The target is the XisI protein from Bacteroidota. Its binding site is largely helical, bordered by loops, and mixes charged side chains with hydrophobic ones. The binder is a nanobody of 123 residues, numbered sequentially along the chain rather than by an antibody scheme.

Target sequence: MDRLSKHKTIVRRILEEIASISPSDDHSETQVIIDEERGHYLLFSVGWGRNRREYVPFVHLDVQPNAKVYIQHDGTDLKIAERLVEEGIEKNQIVLAFQSPNRRKLIPDFAVS

Starting binder: EVQLVESGGGVVQPGGSLRLSCAASGFTFSFASMYWYRQAAGIERELIASIYLKGTTYYVDSVKGRFTISRDNSENTMYLQMNSLRAEDTGLYYCAAREHDPARFRWYSSKYWGQGTLVTVSS

Predicted complex (target, then binder):
Amino acid sequence: MDRLSKHKTIVRRILEEIASISPSDDHSETQVIIDEERGHYLLFSVGWGRNRREYVPFVHLDVQPNAKVYIQHDGTDLKIAERLVEEGIEKNQIVLAFQSPNRRKLIPDFAVS
Amino acid sequence: EVQLVESGGGVVQPGGSLRLSCAASGFTFSFASMYWYRQAAGIERELIASIYLKGTTYYVDSVKGRFTISRDNSENTMYLQMNSLRAEDTGLYYCAAREHDPARFRWYSSKYWGQGTLVTVSS
């Protein structure tokens, strides 16, 4: 299996596990939204609570054509970057994209881009 | 004390079937992701199937359609039904678990592991 396919498989598997443990209540649901071809993997919380719109992407991972995994947003306390490494994605293939490019340069071992 | 105890391994001919069980204790089973790993001789342990809290499953391509993972939360037991077994399915099969804290929406940093059960597929 090439690196791109491996990374997409790992990211999809982890995204689905997070969705399985995500809280659900009577006013919102967790939606898994995936574009495999373009490499976009998202979890949304969608609903209405007492006249307030719930519409929040709380996880957004991209797998780029070069196989690098961009963490665009991690709104969880799950430390998704560490879990990606545990599942076999090297740190130098993970971009902490929620940090500015300048701040990424100060973080050892992860890719800047 | 956390315990994961695998059973159901054995010797079987190609094309045969086995059902593995993993009996769990010492943690809240219904709050855990459960996993089966397989280790062939000289190869690193590989994830082959997962089952999550709400029943969503994952299978590696080499077992998809032949293996079925399931769980019984009332019995604190996970199962792996293995059909159409092949020689390359030979190995040690490990049960693993990662406990979640649903009140804090987090998972614990390490997995619990069983001791493994041996499956041998040979004529």
């Amino acid at each position: 299996m090439d690196r791109l396919s491996k990374h997409k498989t790992i990211v999809r598997r982890i995204l689905e596990e997070i969705a399985s443990i995500s809280p659900s209540d009577d006013h919102s649901e967790t939606q898994v939204i995936i574009d495999e071809e373009r490499g976009h993997y998202l979890l949304f919380s969608v609903g209405w609570g007492r006249n307030r719109r719930e519409y929040v992407p709380f996880v957004h991972l991209d797998v780029q054509p070069n196989a690098k995994v961009y963490i665009q947003h991690d709104g969880t306390d799950l430390k998704i970057a560490e879990r990606l490494v545990e599942e076999g994605i090297e740190k130098n293939q993970i971009v902490l994209a929620f940090q500015s490019p300048n701040r990424r340069k100060l973080i050892p071992d992860f890719a800047v881009s | 004390e956390v315990q994961l105890v695998e059973s159901g391994g054995g010797v079987v001919q190609p094309g045969g079937s086995l059902r593995l069980s993993c009996a769990a204790s010492g943690f809240t089973f219904s709050f855990a992701s459960m996993y089966w790993y397989r280790q062939a001789a000289g190869i690193e342990r590989e994830l082959i199937a997962s089952i999550y809290l709400k029943g969503t499953t994952y299978y590696v391509d080499s077992v998809k359609g032949r293996f079925t993972i399931s769980r019984d939360n009332s019995e604190n037991t996970m199962y792996l039904q293995m059909n159409s077994l092949r020689a390359e399915d030979t190995g040690l099969y490990y049960c693993a678990a990662r406990e979640h804290d649903p009140a804090r929406f987090r998972w614990y940093s390490s997995k619990y592991w069983g001791q493994g059960t041996l499956v041998t597929v040979s004529s």

At the outset, the binder's CDR1 faces target Glu17, its CDR2 runs along the target from Thr9 to Ser22, and its CDR3 reaches across Ile18, Ile21 and Leu78 to the target helix bearing Arg83 and Glu86. Each mutant is made from the best design so far and compared with it. All structures and effects on binding are computed, and none has been tested experimentally.

## Mutant 1: R98M

In the model, R98M appears to compromise binding, and it is dropped. Binder Arg98, in CDR3, forms a salt bridge with target Glu86 while lying near the like charge of target Arg83. Methionine removes both the attraction and the repulsion, and the mutant has no reliable pose. The salt bridge may be worth more than the repulsion costs.

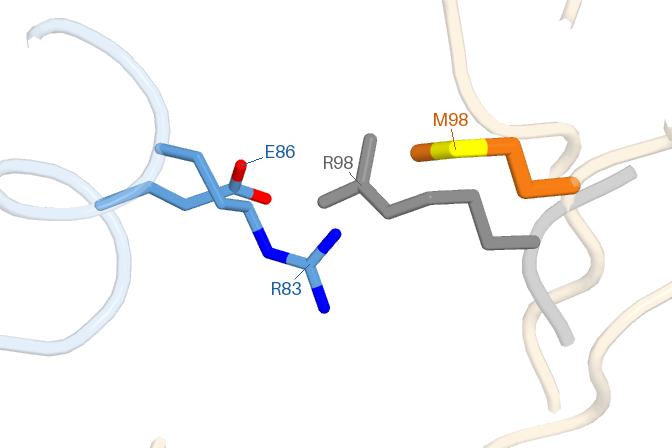
R98M beside target Arg83 and Glu86, with the old side chain gray, the new one orange and target residues blue. Only one of the repeated predictions is pictured each time, with dashes for its possible hydrogen bonds; the text goes by what most predictions agree on, which may be fewer bonds.

## Mutant 2: L53A, G55N, S110G, K111R

The prediction for L53A, G55N, S110G and K111R is essentially unaltered binding, and none is kept. In CDR2, Ala53 only grazes target Ile21, against which leucine rested. In CDR3, Arg111 preserves lysine's salt bridge to target Glu86. Binder positions 55 and 110 make no steady contact before or after. Elsewhere, binder Phe105 gains a backbone hydrogen bond with target Asp77 and binder Trp107 leaves target Ile18, so gains and losses may cancel.

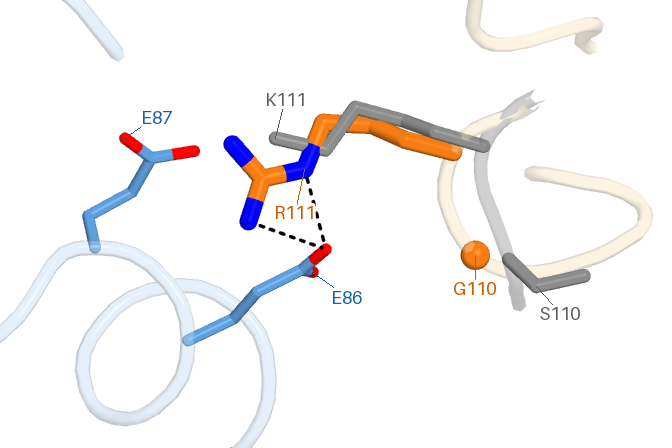
K111R and S110G with target Glu86 and Glu87.

## Mutant 3: Y58N

With Y58N, the binder is predicted to rank below the best design so far. Tyr58 in CDR2 lies against target Thr9 and Arg13, whereas the asparagine mutant cannot be placed with confidence. A short amide probably covers the long arginine side chain less well than a ring does. Tyrosine stays.

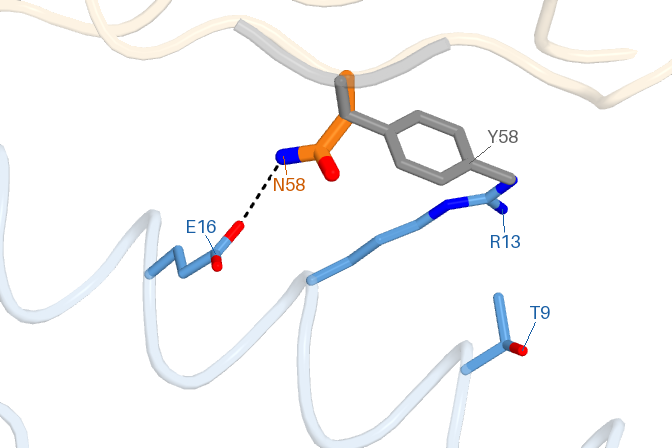
Y58N with target Thr9, Arg13 and Glu16.

## Mutant 4: W107K

For W107K, the computed verdict is destabilizing for binding. Trp107 in CDR3 contacts target Glu17, Ile18, Ile21, Leu78 and Arg83, and hydrogen-bonds to the Leu78 backbone. No dependable pose emerges with lysine, which presumably covers the hydrophobic residues poorly and brings positive charge near target Arg83. The change is discarded.

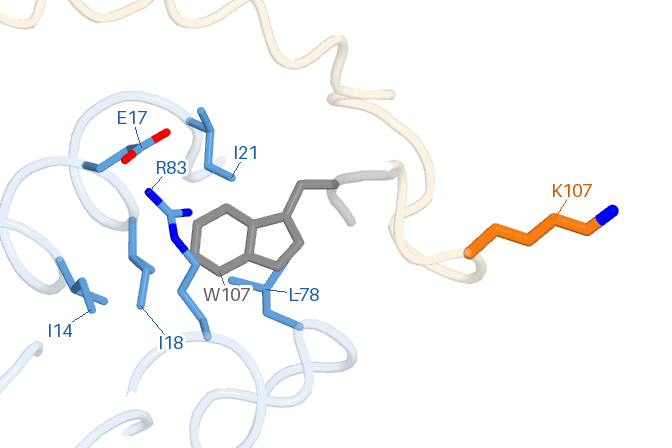
W107K laid onto the earlier pose, with target Ile14, Glu17, Ile18, Ile21, Leu78 and Arg83.

## Mutant 5: H100F

H100F appears to boost modeled binding and is carried forward. Both rings at this CDR3 position rest on target Ile21. Binder Lys111 gains a salt bridge to target Glu87, while binder Phe105 loses contact with target Ile18, Ser22 and Phe58. These mixed shifts do not clearly explain the gain.

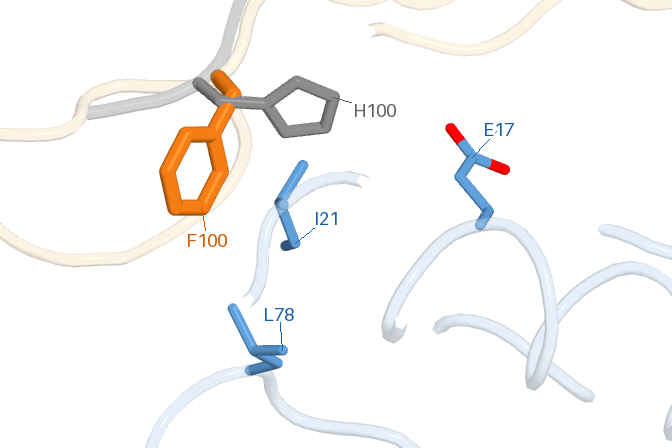
H100F with target Glu17, Ile21 and Leu78.

## Mutant 6: S33M

The model gives severely impaired binding for S33M, so serine stays. Ser33 in CDR1 sits against target Glu17 and hydrogen-bonds to it. Methionine has no hydroxyl to offer the carboxylate and is probably too long for the space, although the mutant's pose is too uncertain to confirm this.

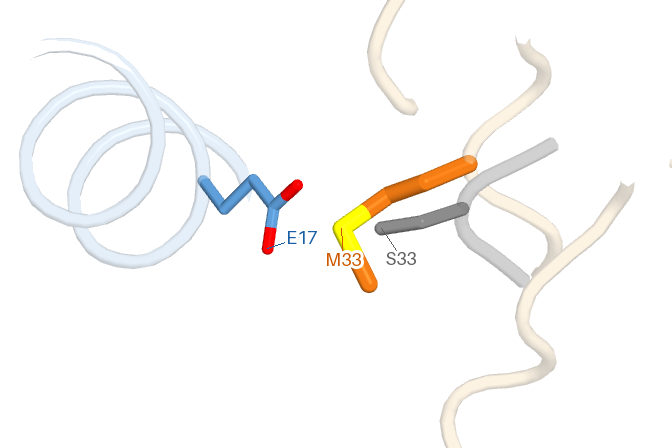
S33M beside target Glu17.

## Mutant 7: K54Q, Y58H, F105Y, W107E

With K54Q, Y58H, F105Y and W107E, the binder is expected to fall far below the best design so far, and the set is dropped. Beforehand, binder Lys54 meets target Ser20 and Ser22, binder Tyr58 meets target Thr9 and Arg13, and CDR3's Phe105 and Trp107 touch target Leu78. Afterward there is no trustworthy pose. Glutamate on tryptophan's hydrophobic patch is a plausible cause, but is not tested alone.

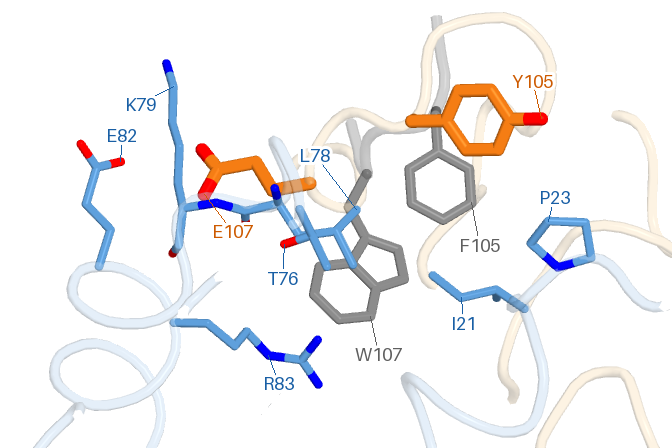
W107E and F105Y laid onto the earlier pose, with target residues including Ile21, Leu78 and Arg83.

## Mutant 8: Y35A, R98Y, F105V, R106S

Together, Y35A, R98Y, F105V and R106S are computed to be strongly destabilizing for binding, and none is kept. The binder gives up the groups that hydrogen-bond to target Glu17 (Tyr35), pair with target Glu86 (Arg98) and cover target Leu78 (Phe105). Removing binder Arg106 should ease repulsion from target Lys79, but apparently cannot compensate. The new pose is uncertain, and the effects cannot be separated.

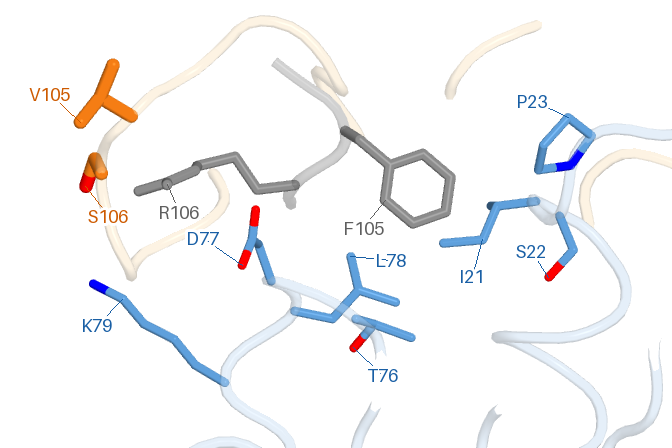
F105V and R106S laid onto the earlier pose, with target residues including Pro23, Leu78 and Lys79.

## Mutant 9: Y35W, Y52Q, F100I, W107Y

Y35W, Y52Q, F100I and W107Y appear to compromise predicted binding badly and are discarded. They replace the binder's Tyr35 hydroxyl at target Glu17, its Tyr52 ring along target Glu16, Glu17 and Ser20, and its CDR3 rings on target Ile21. No convincing pose results. Reshaping so many aromatic residues may spoil the fit, but no single change can be blamed.

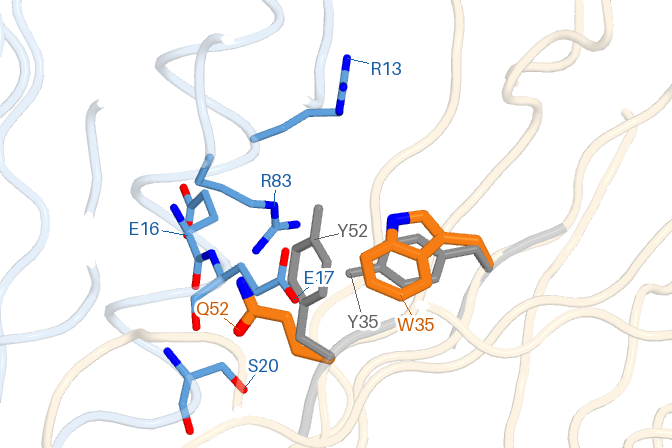
Y52Q and Y35W laid onto the earlier pose, with target Arg13, Glu16, Glu17, Ser20 and Arg83.

## Mutant 10: S33E, Y35F, R98K, F105L

The prediction for S33E, Y35F, R98K and F105L is greatly impaired binding, and the set is dropped. Binder positions 33 and 35 lose the hydroxyls that bond to target Glu17, and the new glutamate could repel it. Binder Lys98 retains a charge suited to target Glu86, and binder Leu105 remains hydrophobic, but with no settled pose their contribution is unknown.

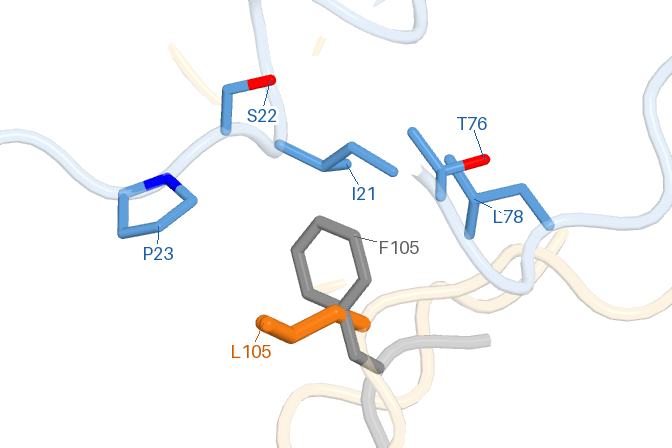
F105L laid onto the earlier pose, with target Ile21, Ser22, Pro23, Thr76 and Leu78.

## Mutant 11: Y52F

With Y52F, predicted binding ranks below that of the best design so far, and the change is not kept. The CDR2 ring still lies on target Glu16 and Glu17 but leaves target Ser20, to which binder Leu53 and Lys54 also lose their backbone hydrogen bonds. In this background, the hydroxyl may help seat the loop.

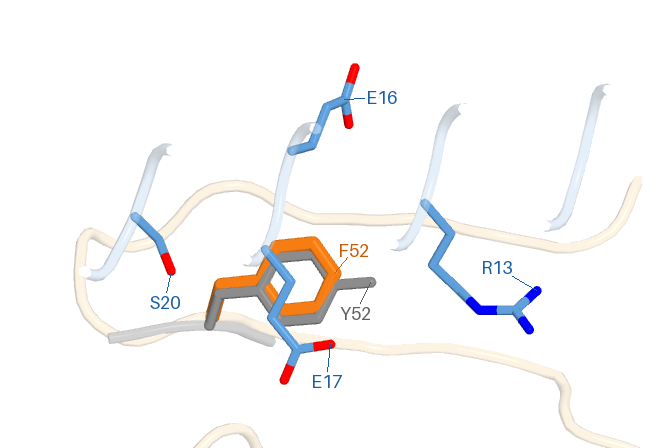
Y52F with target Arg13, Glu16, Glu17 and Ser20.

## Mutant 12: S109P

For S109P, the computed verdict is stabilizing for binding, and it joins H100F. Serine and proline at this CDR3 position both merely brush target Glu86, so the contacts do not explain the gain. Proline restricts the backbone and might hold the loop nearer its bound shape.

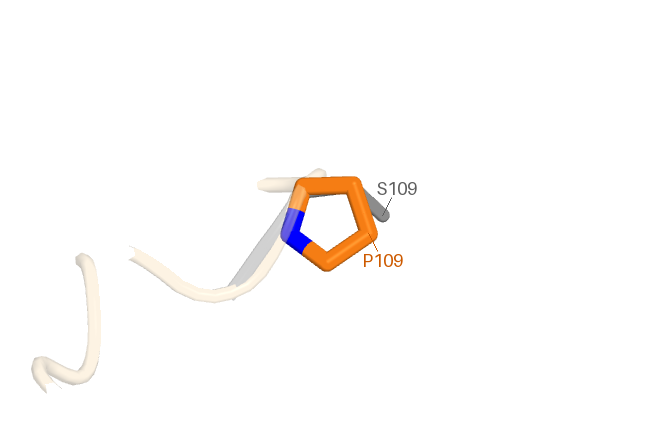
S109P, with no target residue close enough to be drawn.

## Mutant 13: S33H, L53Y, K54N, G55Q

In the model, S33H, L53Y, K54N and G55Q appear to weaken binding sharply, and all are discarded. Histidine puts a ring where binder Ser33 bonded to target Glu17. The other changes remake the CDR2 stretch lying along target Ser20, Ile21 and Ser22. The mutant cannot be positioned reliably, and either region could be responsible.

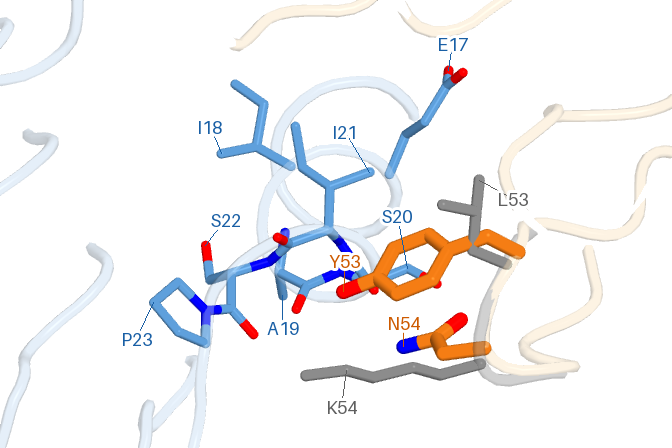
K54N and L53Y laid onto the earlier pose, with target residues Glu17 through Pro23.

## Mutant 14: S33F

The model gives much poorer binding for S33F, and serine again stays. Phenylalanine cannot reproduce the hydrogen bond to target Glu17, and no credible pose is found. Taken with S33M, this suggests that the position needs a small hydrogen-bond donor.

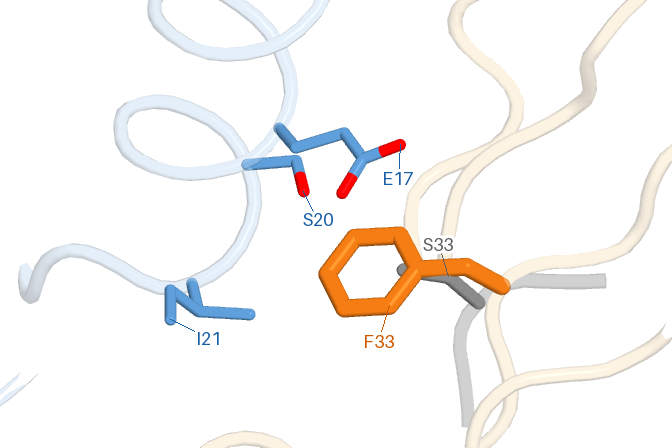
S33F with target Glu17, Ser20 and Ile21.

## Mutant 15: K54N

With K54N, the binder is predicted to rank far below the best design so far, so lysine remains. Binder Asn54 still touches target Ser20, but the hydrogen bonds to that residue and to the target's Ser22 backbone disappear. Binder Leu53 also loses its bond to target Ser20, and binder Trp107 leaves target Leu78. The shorter, uncharged side chain may alter how the whole binder sits.

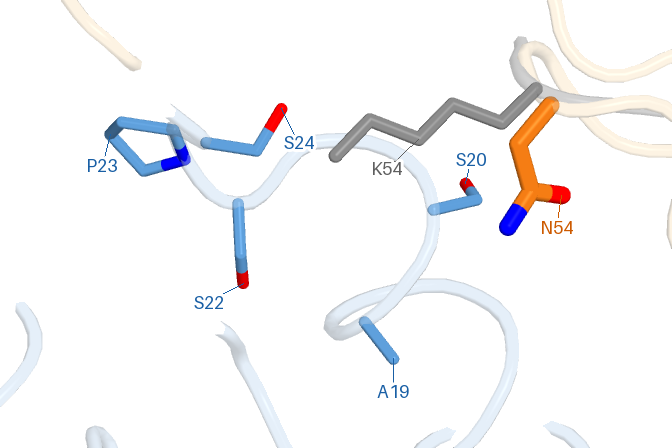
K54N with target Ala19, Ser20, Ser22, Pro23 and Ser24.

## Mutant 16: Y52F, Y58H, F100H, Y108S

Together, Y52F, Y58H, F100H and Y108S are computed to be stabilizing for binding, and all are carried forward. Binder Phe52 keeps tyrosine's contacts with target Glu16, Glu17 and Ser20, and binder His58 holds target Arg13 but releases Thr9. The restored binder His100 touches target Ile21 and now hydrogen-bonds to Glu17. Binder position 108 has no steady contact either way.

Elsewhere, binder Phe105 regains target Ile18, Ser22 and Phe58, while CDR2 loses hydrogen bonds to target Ser20 and Ser22, which therefore seem dispensable here. No single change can take the credit. Phe52 and His100 each fared worse in earlier single comparisons, so their value probably depends on the rest of the binder.

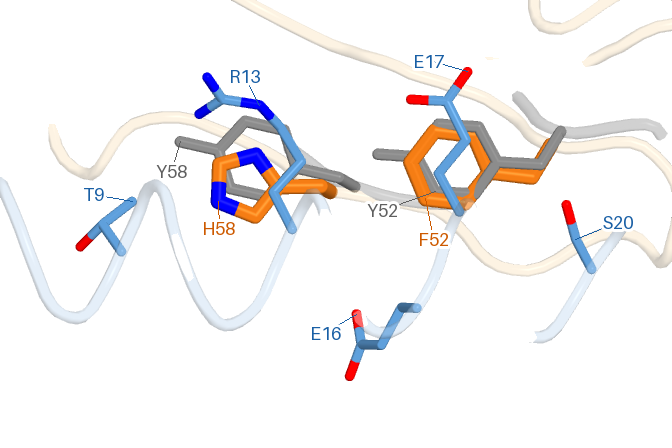
Y52F and Y58H with target Thr9, Arg13, Glu16, Glu17 and Ser20.

## Mutant 17: F52V

F52V appears to compromise modeled binding and is dropped. Valine in CDR2 reaches target Glu17 and Ser20 but no longer Glu16, suggesting that a ring spans this helix face better. Binder Arg98 gains a salt bridge to target Glu87 and binder Arg106 meets target Asp77, apparently without making up the loss.

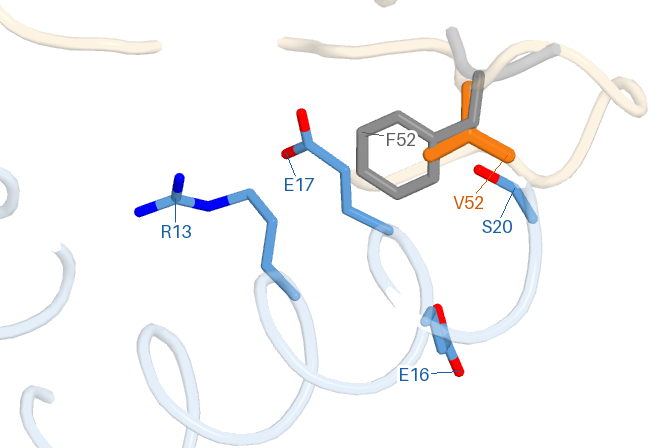
F52V with target Arg13, Glu16, Glu17 and Ser20.

## Mutant 18: H100M

The prediction for H100M is roughly unaltered binding, so histidine stays. Methionine in CDR3 keeps the contacts with target Glu17 and Ile21 but loses the hydrogen bond, while binder Pro102 comes to rest on target Ile21. Added hydrophobic contact may offset the lost polar one.

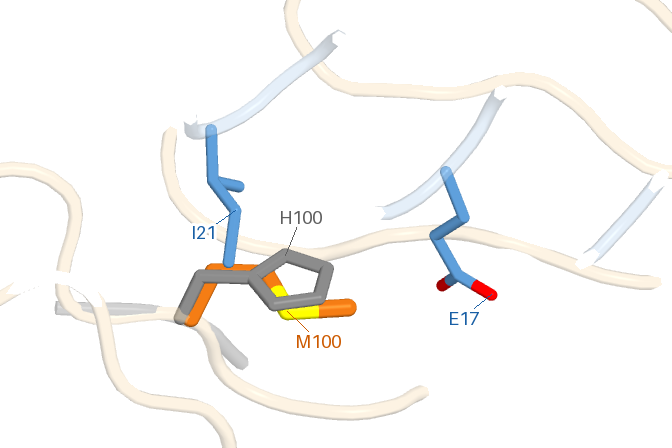
H100M with target Glu17 and Ile21.

## The final design

The overall best is mutant 16, which is predicted to bind far better than the start and has a confidently modeled interface. It carries Y52F, Y58H, Y108S and S109P, with position 100 back at histidine.

Final binder: EVQLVESGGGVVQPGGSLRLSCAASGFTFSFASMYWYRQAAGIERELIASIFLKGTTHYVDSVKGRFTISRDNSENTMYLQMNSLRAEDTGLYYCAAREHDPARFRWSPSKYWGQGTLVTVSS

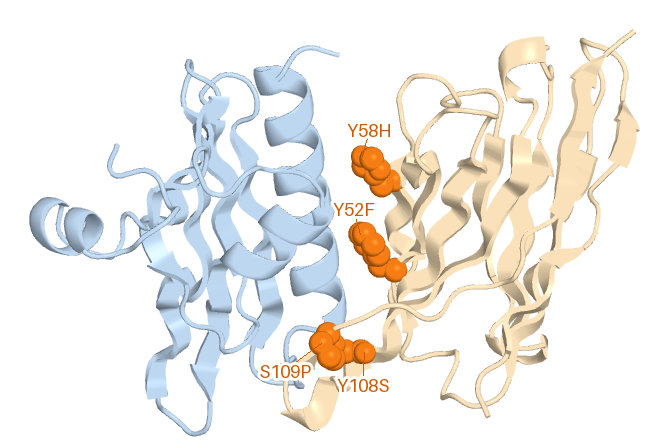
The final complex, with the target pale blue, the binder pale orange and side chains that differ from the start as orange spheres.

## What this target wants

The predictions favor hydrogen-bond donors around target Glu17, supplied by binder Ser33 and Tyr35. Every larger replacement at 33 fares far worse, whereas 35 is only changed in combination. Binder position 100 is more tolerant, accepting histidine, phenylalanine or methionine against target Ile21.

The target's hydrophobic patch of Ile18, Ile21 and Leu78 favors large aromatic residues, namely binder Trp107 and, judging mainly by its contacts, Phe105. CDR2 does best with rings at 52 and 58, facing target Glu16 and Arg13, and with lysine at 54. Target Glu86 suits positive partners, with arginine at binder position 98 and lysine or arginine at 111. Proline is favored at binder position 109 despite making little contact.

The predictions argue against bulk at binder position 33, charge at 107, small side chains at 52 or 58, asparagine at 54 and loss of the positive charge at 98.